Supplementary Note: Serial substitutions in an antibody Fv directed at a DUF3866 family protein

The target is a DUF3866 family protein from Promicromonosporaceae, and the chain shown may be one domain of it. Residues are numbered sequentially along each chain.

Target sequence: MITWRTATVVSHAKAWTGAQELNVKLHTPLPGRPDDPHATVRALAYTQLVGTPHPGDHVLLNVSALARGLGTGGYALVVGLGQDSVAGP

Starting Fv, the first reference: VH: QVQLKQSGPGLVQPGGSLSITCTVSGFSLSNSNIHWVRQSPGKGLEWLGVILRSGIKIYNTPFTSRLSINKDNSKSQVFFKMNSLQSNDTAIYYCARAKRGSGWLFAYWGQGTLVTVSA VL: DIQMTQSPVILSVSPGERVSFSCRASQSVGDLLHWYQQRTNGSPRLLIKYASTLESGIPSRFSGSGSGTDFTLSINSVESEDIADYYCQQTVAIPFTFGAGTKLELK

The two are predicted to dock like this:
Amino acid sequence: MITWRTATVVSHAKAWTGAQELNVKLHTPLPGRPDDPHATVRALAYTQLVGTPHPGDHVLLNVSALARGLGTGGYALVVGLGQDSVAGP
Amino acid sequence: QVQLKQSGPGLVQPGGSLSITCTVSGFSLSNSNIHWVRQSPGKGLEWLGVILRSGIKIYNTPFTSRLSINKDNSKSQVFFKMNSLQSNDTAIYYCARAKRGSGWLFAYWGQGTLVTVSA
Amino acid sequence: DIQMTQSPVILSVSPGERVSFSCRASQSVGDLLHWYQQRTNGSPRLLIKYASTLESGIPSRFSGSGSGTDFTLSINSVESEDIADYYCQQTVAIPFTFGAGTKLELK
């Protein structure tokens, strides 16, 4: 079962070939953490798959491993970027 | 101007399949996420899924076994297909796009496609 | 899933009256709550984004308030063109969910 959350990118962190680590602010708490409504968590974007998120971008995250305290080194995984902010309607 | 135009209404027998084409204009499909929402008497407005600009697809859990969303960026078309329709799938089906620079609130909607599943 | 509960089911009012629509979320959605209008035979139309921000082109008689779980849409003086169904939607978590709607009708 996949847990999905929306978030806003706060900042870039480490990067390496094909990957960008991000700090993101969740729009709603992780499951089991209702007392932290705007948690900043680490997220990982595989940039050839999803593109490079920039500060202020909205992102969609898979938070399943992070919410359970398991898995990928404490990362939420970026699945996609929100609607592009480039000029135009 | 941003437009989402959907293929016309359908009558489907129980067990049959639904196909809707959403043709977009006034923006680049390759830079956009396209969502699908339906509206039925029983469930009201119901988010069905999204094809992200990358081509990744995310479906609402009850539909994962029978929903397929695909696109052709060069034709500015998104293709919605749902199988195994039953009478409670009678609804108006919409494609939608979020507001620019935002995440997931829907500023632009297609005109809707009425799909009737006869009992 | 986050459940959105709207009340009442129907509002019957006279032109010029003030009306309020209620939307409650089963868990906090912060301010990521949006309101849509849908006229007969029309597609949903975005009215209010982020609980209280009026979408461009929407008349100023519409306003929104609330945060967390309790939200209100208001029309300060109803006009005949406002006859429609009104829906709230959360966008904090997939699946994005809508309330069942409130029908506004004239007496």
């Amino acid at each position: 079962m996949i847990t999905w959350r929306t978030a806003t990118v706060v900042s870039h962190a480490k990067a390496w070939t094909g990957a960008q680590e991000l700090n993101v602010k969740l729009h709603t708490p992780l499951p089991g953490r209702p007392d932290d409504p705007h948690a900043t968590v680490r997220a990982l974007a595989y940039t050839q798959l999803v593109g490079t998120p920039h500060p202020g971008d909205h992102v969609l995250l898979n938070v399943s491993a992070l919410a359970r305290g398991l898995g990928t080194g404490g990362y939420a995984l970026v699945v996609g970027l929100g609607q592009d902010s480039v000029a135009g309607p | 101007q941003v437009q989402l135009k959907q293929s016309g209404p359908g009558l489907v027998q129980p067990g049959g399949s639904l196909s809707i084409t959403c043709t977009v204009s006034g923006f680049s499909l390759s830079n956009s996420n396209i969502h699908w929402v339906r509206q039925s008497p029983g469930k009201g407005l119901e988010w069905l899924g999204v094809i992200l600009r990358s081509g990744i697809k995310i479906y609402n859990t009850p539909f994962t076994s029978r929903l397929s969303i695909n696109k052709d960026n060069s034709k500015s078309q998104v293709f919605f297909k749902m199988n195994s329709l039953q009478s409670n799938d009678t609804a108006i089906y919409y494609c939608a796009r979020a507001k620019r620079g935002s995440g997931w609130l829907f500023a632009y909607w297609g005109q809707g496609t009425l799909v009737t599943v006869s009992a | 899933d986050i459940q959105m509960t709207q009340s009442p089911v129907i509002l019957s009012v006279s032109p010029g009256e003030r009306v309020s629509f209620s939307c409650r979320a089963s868990q906090s959605v912060g301010d990521l709550l949006h309101w849509y209008q849908q006229r007969t035979n029309g597609s949903p139309r975005l009215l209010i984004k982020y609980a209280s921000t009026l979408e461009s082109g929407i008349p100023s008689r519409f306003s929104g308030s609330g945060s967390g779980t309790d939200f209100t849409l208001s029309i300060n003086s109803v006009e005949s063109e406002d006859i429609a169904d009104y829906y709230c939607q959360q966008t904090v978590a997939i699946p994005f969910t809508f309330g069942a709607g409130t029908k506004l009708e004239l007496k």

All structures and all changes in binding described here are the output of computation; none was measured.

The first design combined K99→I/Y108→V in VH with A93→G in VL. What these substitutions did to predicted binding was weaken it, and the reference stayed as it was. K99 and Y108 lie in CDR-H3, where they had only grazed target Q83 and P89, respectively; I99 still grazed Q83, and V108 lost its contact. In CDR-L3, G93 gained a marginal touch on target T6. Elsewhere, VH V2 no longer packed on P89, and VH R97 lost its hydrogen bond to the P89 backbone. The smaller V108 may have been less able to reach P89, but the three substitutions cannot be separated.

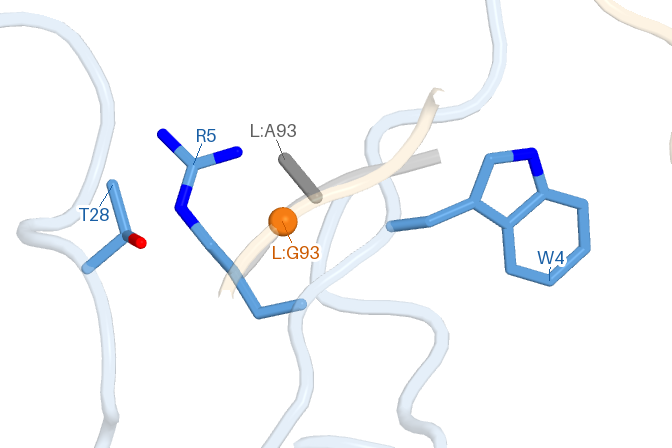
Close-up of VL A93→G, with the old side chain in gray, the new one in orange and target residues W4, R5 and T28 in blue. The close-ups each come from a single predicted structure, whose polar contacts are dashed; the discussion ignores those that don't recur across predictions.

The next design carried R100→N alone, in CDR-H3 of VH. Once this substitution was made, the predicted interaction with the target was undermined, and the reference was retained. R100 had packed on target S85, G88 and P89 while its side chain hydrogen-bonded to the G88 backbone. N100 kept only light contacts along D84 to P89, without that hydrogen bond. The likely reason is size: asparagine is much shorter than arginine and could not fill the same space.

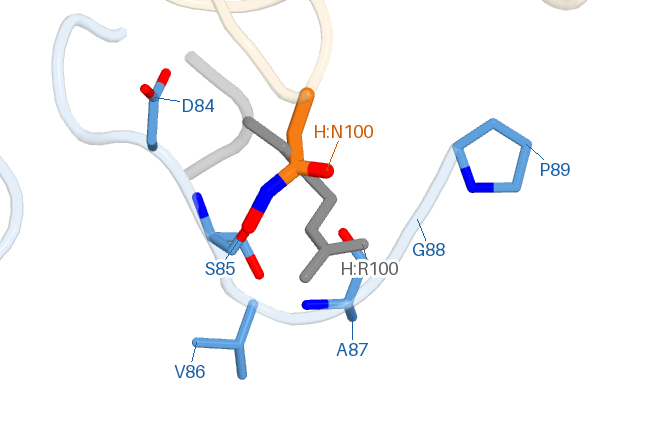
Close-up of VH R100→N, with the old binder laid onto the new pose and target residues D84, S85, V86, A87, G88 and P89 drawn.

N33→I/R97→Y in VH were then joined with I94→L in VL. For this design, predicted binding to the target was far lower, and the reference did not change. The N33 side chain (CDR-H1) had hydrogen-bonded to the backbone of target L81, R97 (CDR-H3) had packed on Q83 and hydrogen-bonded to the P89 backbone, and VL I94 (CDR-L3) had packed on W4 and L60. The model gave no reliable placement for the new complex, so there are no contacts from which to explain the loss. Isoleucine's side chain cannot hydrogen-bond as asparagine's does, which may have contributed.

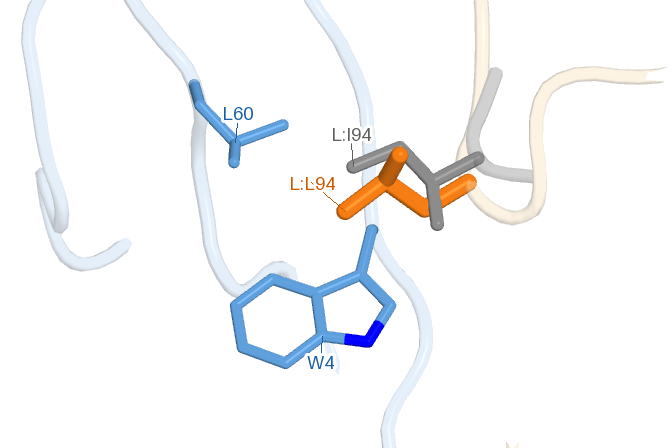
Close-up of VL I94→L with target residues W4 and L60.

L52→I/G101→D/G103→K, all in VH, followed. In terms of binding the target, these substitutions presumably made the binder far inferior to the reference, which was kept. In CDR-H2, I52 only brushed target V79 and G80, where L52 had packed on V79. In CDR-H3, D101 lost the backbone-to-backbone hydrogen bonds that G101 had formed with Q83 and D84. K103 gained packing on H58, G82 and Q83 and a side-chain hydrogen bond to the G56 backbone, yet the design still fell well short. One plausible factor is charge, since D101 placed an acid near the acidic D84.

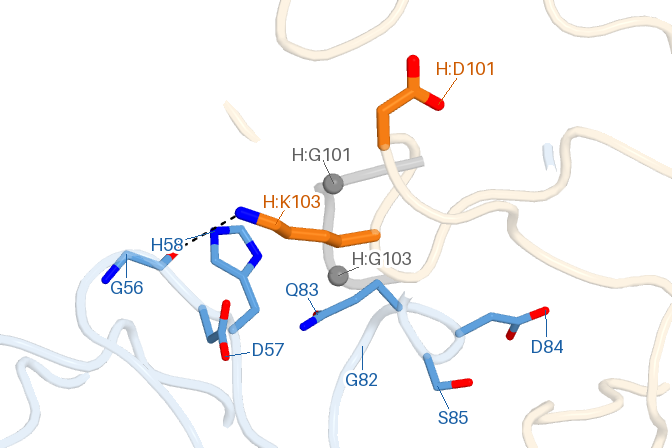
Close-up of VH G103→K and G101→D with target residues G56, D57, H58, G82, Q83, D84 and S85.

Next came L52→F alone, in CDR-H2 of VH. What it did to predicted binding was strengthen it, and this design became the reference. L52 had packed on target V79; F52 packed instead on L60 and G80. The N33 backbone also gained a hydrogen bond to Q83, and W104 added packing on H58. The larger, aromatic side chain probably covered more of this largely nonpolar surface.

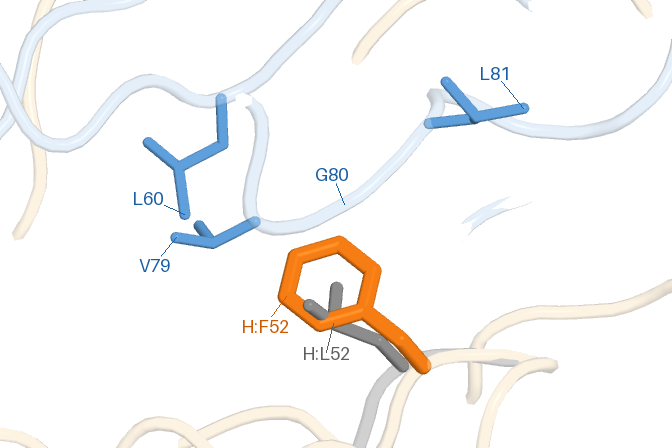
Close-up of VH L52→F with target residues L60, V79, G80 and L81.

On that background, F52→W/R97→Y/Y108→F were introduced in VH. Once they were made, the predicted interaction was severely undermined, and the F52 design remained the reference. W52 still packed on target L60 and G80, but Y97 made no steady contact in place of R97's packing on Q83 and hydrogen bond to the P89 backbone. The whole pose shifted, and hydrogen bonds from S32 and N33 to Q83 disappeared. Loss of the long, charged R97 side chain may have mattered, although the design does not isolate it.

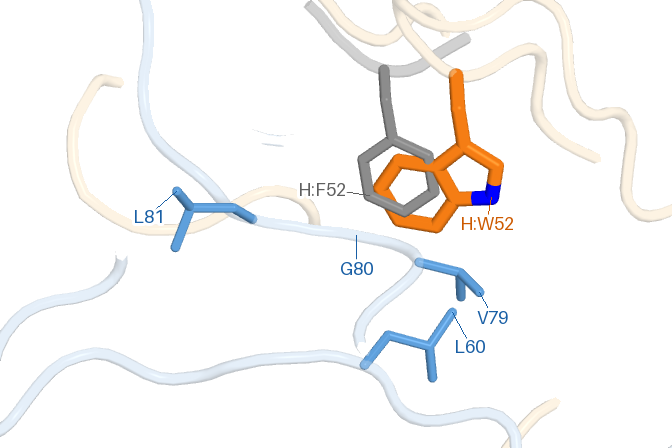
Close-up of VH F52→W with target residues L60, V79, G80 and L81.

I94→D was the only change in the following design, in CDR-L3 of VL. For this substitution, predicted binding was far lower, and the reference stood. I94 had packed on target W4 and L60; D94 kept W4 but lost L60. VH R97 formed a new salt bridge with D84, while S32 and N33 of VH lost their hydrogen bonds to Q83. A charged acid is presumably a poor partner for the hydrophobic pair W4 and L60.

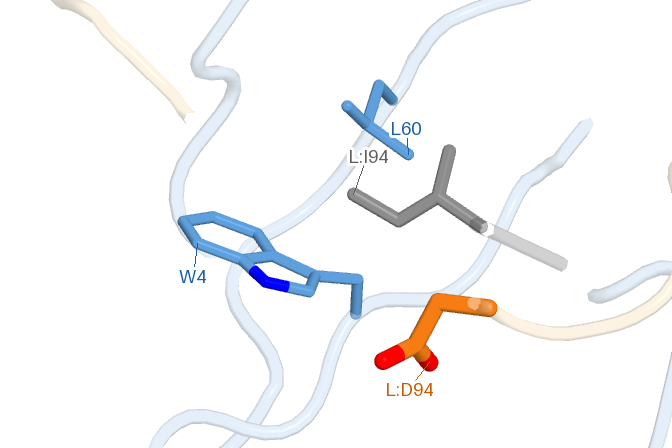
Close-up of VL I94→D with target residues W4 and L60.

Another VL design carried Y50→S, in CDR-L2. In terms of binding the target, it presumably made the binder on par with the reference, which was not replaced. Y50 had made only a passing contact with target H58, and S50 made none. So slight a contact probably contributed little.

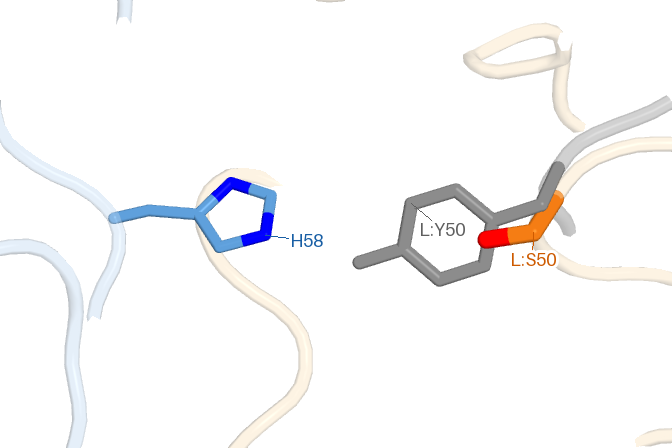
Close-up of VL Y50→S with target residue H58.

R97→S/G101→R in VH were next combined with I94→V in VL. What the combination did to predicted binding was weaken it, so the reference was unchanged. S97 lost the contacts of R97 with target Q83 and P89, whereas V94 kept I94's packing on W4 and L60. R101 packed on Q83 but gave up the backbone-to-backbone hydrogen bond that G101 had made there. Serine is probably too short to replace arginine at position 97, though the share of each substitution is unknown.

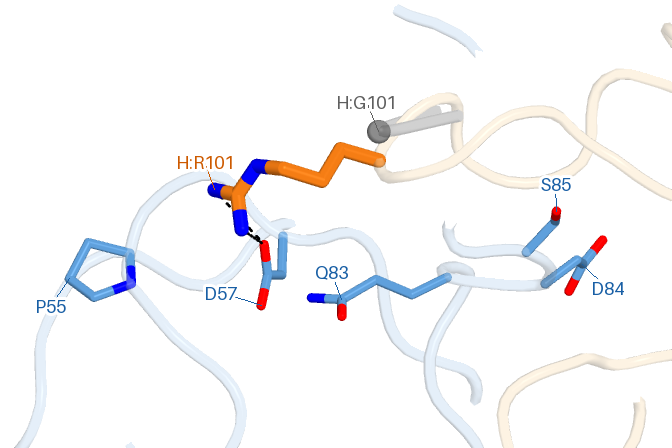
Close-up of VH G101→R with target residues P55, D57, Q83, D84 and S85.

S54→W/I58→M/W104→L, all in VH, made up the next design. Once these were made, the predicted interaction was severely undermined, and the reference was kept. In CDR-H2, S54 had lightly touched target L49 and V50, and I58 had packed on W4. In CDR-H3, W104 had packed on T6, H58, V59, L60 and G82. No trustworthy placement emerged for the new complex, so the contacts cannot explain the result; loss of the aromatic ring at 104 is one possible cause.

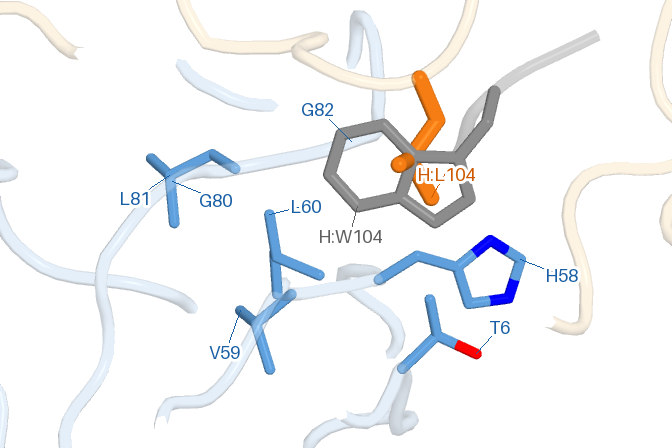
Close-up of VH W104→L with target residues T6, H58, V59, L60, G80, L81 and G82.

Three CDR-H2 substitutions in VH, S54→Y/I56→N/I58→V, were then made together. For this design, predicted binding was higher, and it became the reference. Y54 packed on target V50 and G51, where S54 had made only light contact. N56 exchanged I56's packing on L49 for a side-chain hydrogen bond to the V79 backbone, and V58 packed on L60 and V79 as well as W4. The greater size of Y54 may have helped, but credit cannot be divided among the three.

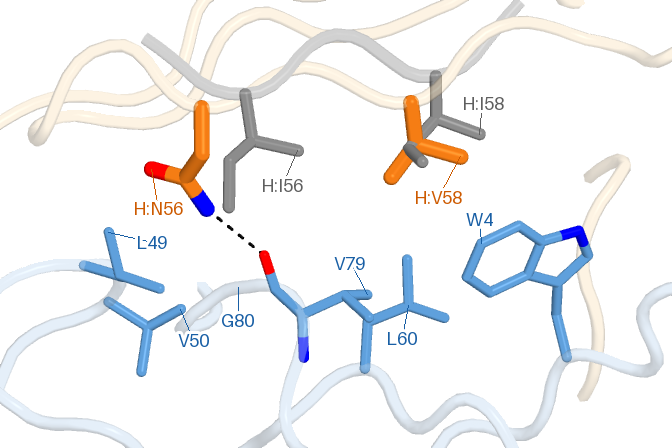
Close-up of VH I56→N and I58→V with target residues W4, L49, V50, L60, V79 and G80.

A93→Q, in CDR-L3 of VL, was tested alone on the new reference. In terms of binding the target, it presumably made the binder on par with that reference, which was retained. A93 had lightly touched target W4, R5 and T6; Q93 packed on W4 and hydrogen-bonded to R5. Meanwhile VH V58 lost its packing on V79, which may have offset the gain.

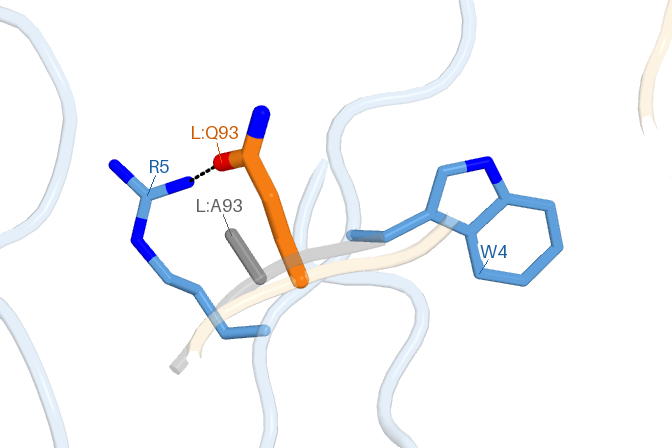
Close-up of VL A93→Q with target residues W4 and R5.

The following design carried W104→F alone, in CDR-H3 of VH. What it did to predicted binding was leave it about as it was, and the reference did not change. F104 kept W104's packing on target T6, V59, L60 and G82, losing only H58. Both side chains are large and aromatic, which probably explains the similar result.

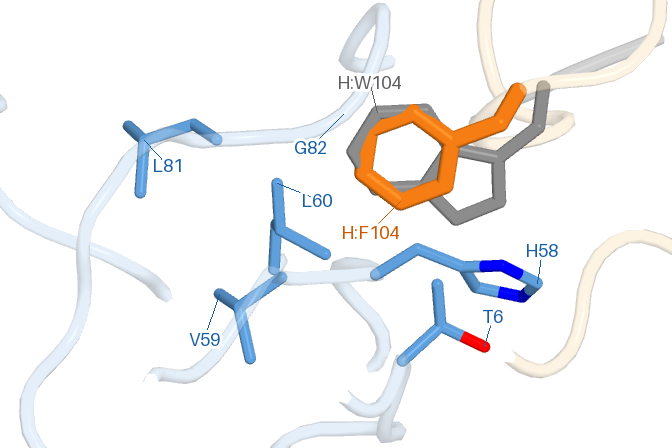
Close-up of VH W104→F with target residues T6, H58, V59, L60, L81 and G82.

N33→S/F52→N/R53→F were next made together in VH. Once they were in place, the predicted interaction was severely undermined, and the reference remained. N33 had hydrogen-bonded to target L81 and Q83, F52 had packed on L60, G80 and L81, and R53 (CDR-H2) had formed a salt bridge with D84. The new complex had no dependable placement, leaving the cause unresolved. Putting a small polar side chain in place of F52 on a nonpolar surface is a plausible contributor.

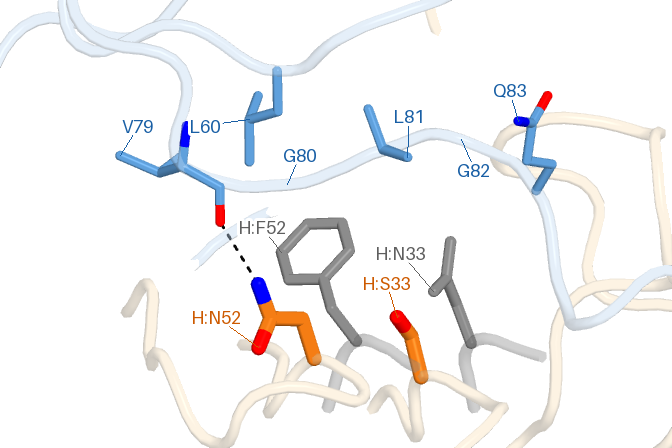
Close-up of VH F52→N and N33→S with target residues L60, V79, G80, L81, G82 and Q83.

N56→I/W104→F in VH were combined with L32→Y in VL. For this design, predicted binding was higher, and it became the reference. I56, the residue originally at that position, packed on target L49 and V79 in place of N56's hydrogen bond. F104 kept all of W104's contacts, including H58. In CDR-L1, Y32 retained L32's packing on H27 and added a hydrogen bond to it. These gains outweighed the loss of the R53 salt bridge with D84. Since W104→F alone had been neutral, the benefit more likely came from I56, Y32 or the combination.

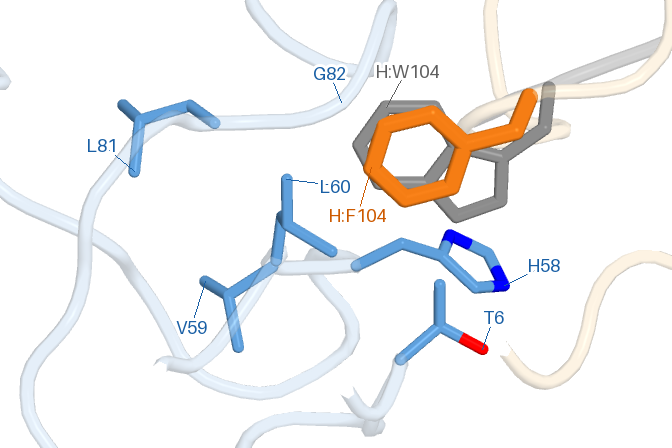
Close-up of VH W104→F, here made with N56→I and VL L32→Y, with target residues T6, H58, V59, L60, L81 and G82.

This last design was the overall best, with predicted binding far stronger than that of the starting Fv. It differs from the start by L52→F/S54→Y/I58→V/W104→F in VH and L32→Y in VL.

Final Fv: VH: QVQLKQSGPGLVQPGGSLSITCTVSGFSLSNSNIHWVRQSPGKGLEWLGVIFRYGIKVYNTPFTSRLSINKDNSKSQVFFKMNSLQSNDTAIYYCARAKRGSGFLFAYWGQGTLVTVSA VL: DIQMTQSPVILSVSPGERVSFSCRASQSVGDYLHWYQQRTNGSPRLLIKYASTLESGIPSRFSGSGSGTDFTLSINSVESEDIADYYCQQTVAIPFTFGAGTKLELK

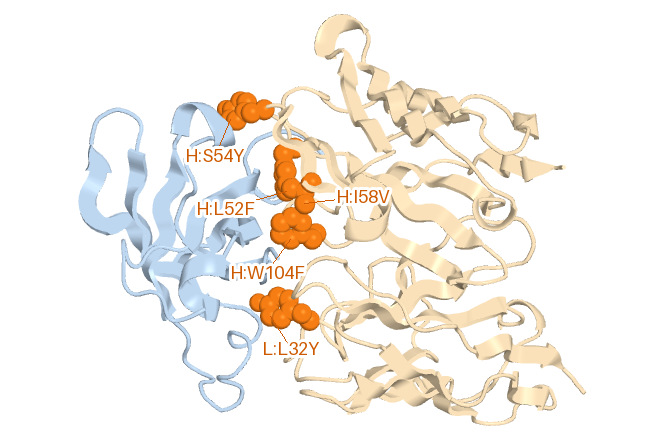
The whole final complex, with the target in pale blue, the binder in pale orange and the side chains that differ from the start shown as orange spheres.

For this target, the predictions favor a nonpolar, partly aromatic surface from CDR-H2, CDR-H3 and CDR-L3 against W4, L49, L60 and V79. At VH 52, phenylalanine was favored over leucine by a direct comparison; isoleucine, tryptophan and asparagine appeared only in losing combinations. At VH 104, phenylalanine and tryptophan were interchangeable, while leucine failed in company. VL 94 should stay hydrophobic, as aspartate alone was very costly. Tyrosine at VH 54 and VL 32 is promising but was never isolated, and VH 56 accepted both asparagine and isoleucine in improved designs.

Along target L81 to P89, the need is for hydrogen bonding and reach. R100 of VH is worth keeping, since asparagine alone weakened predicted binding. N33, R97 and G101 of VH also appear worth keeping: every design that replaced one of them lost ground, though always alongside other changes. An acid at VH 101, close to target D84, is best avoided. VL 50 tolerated serine and VL 93 tolerated glutamine, so neither position appears to carry much of the predicted binding.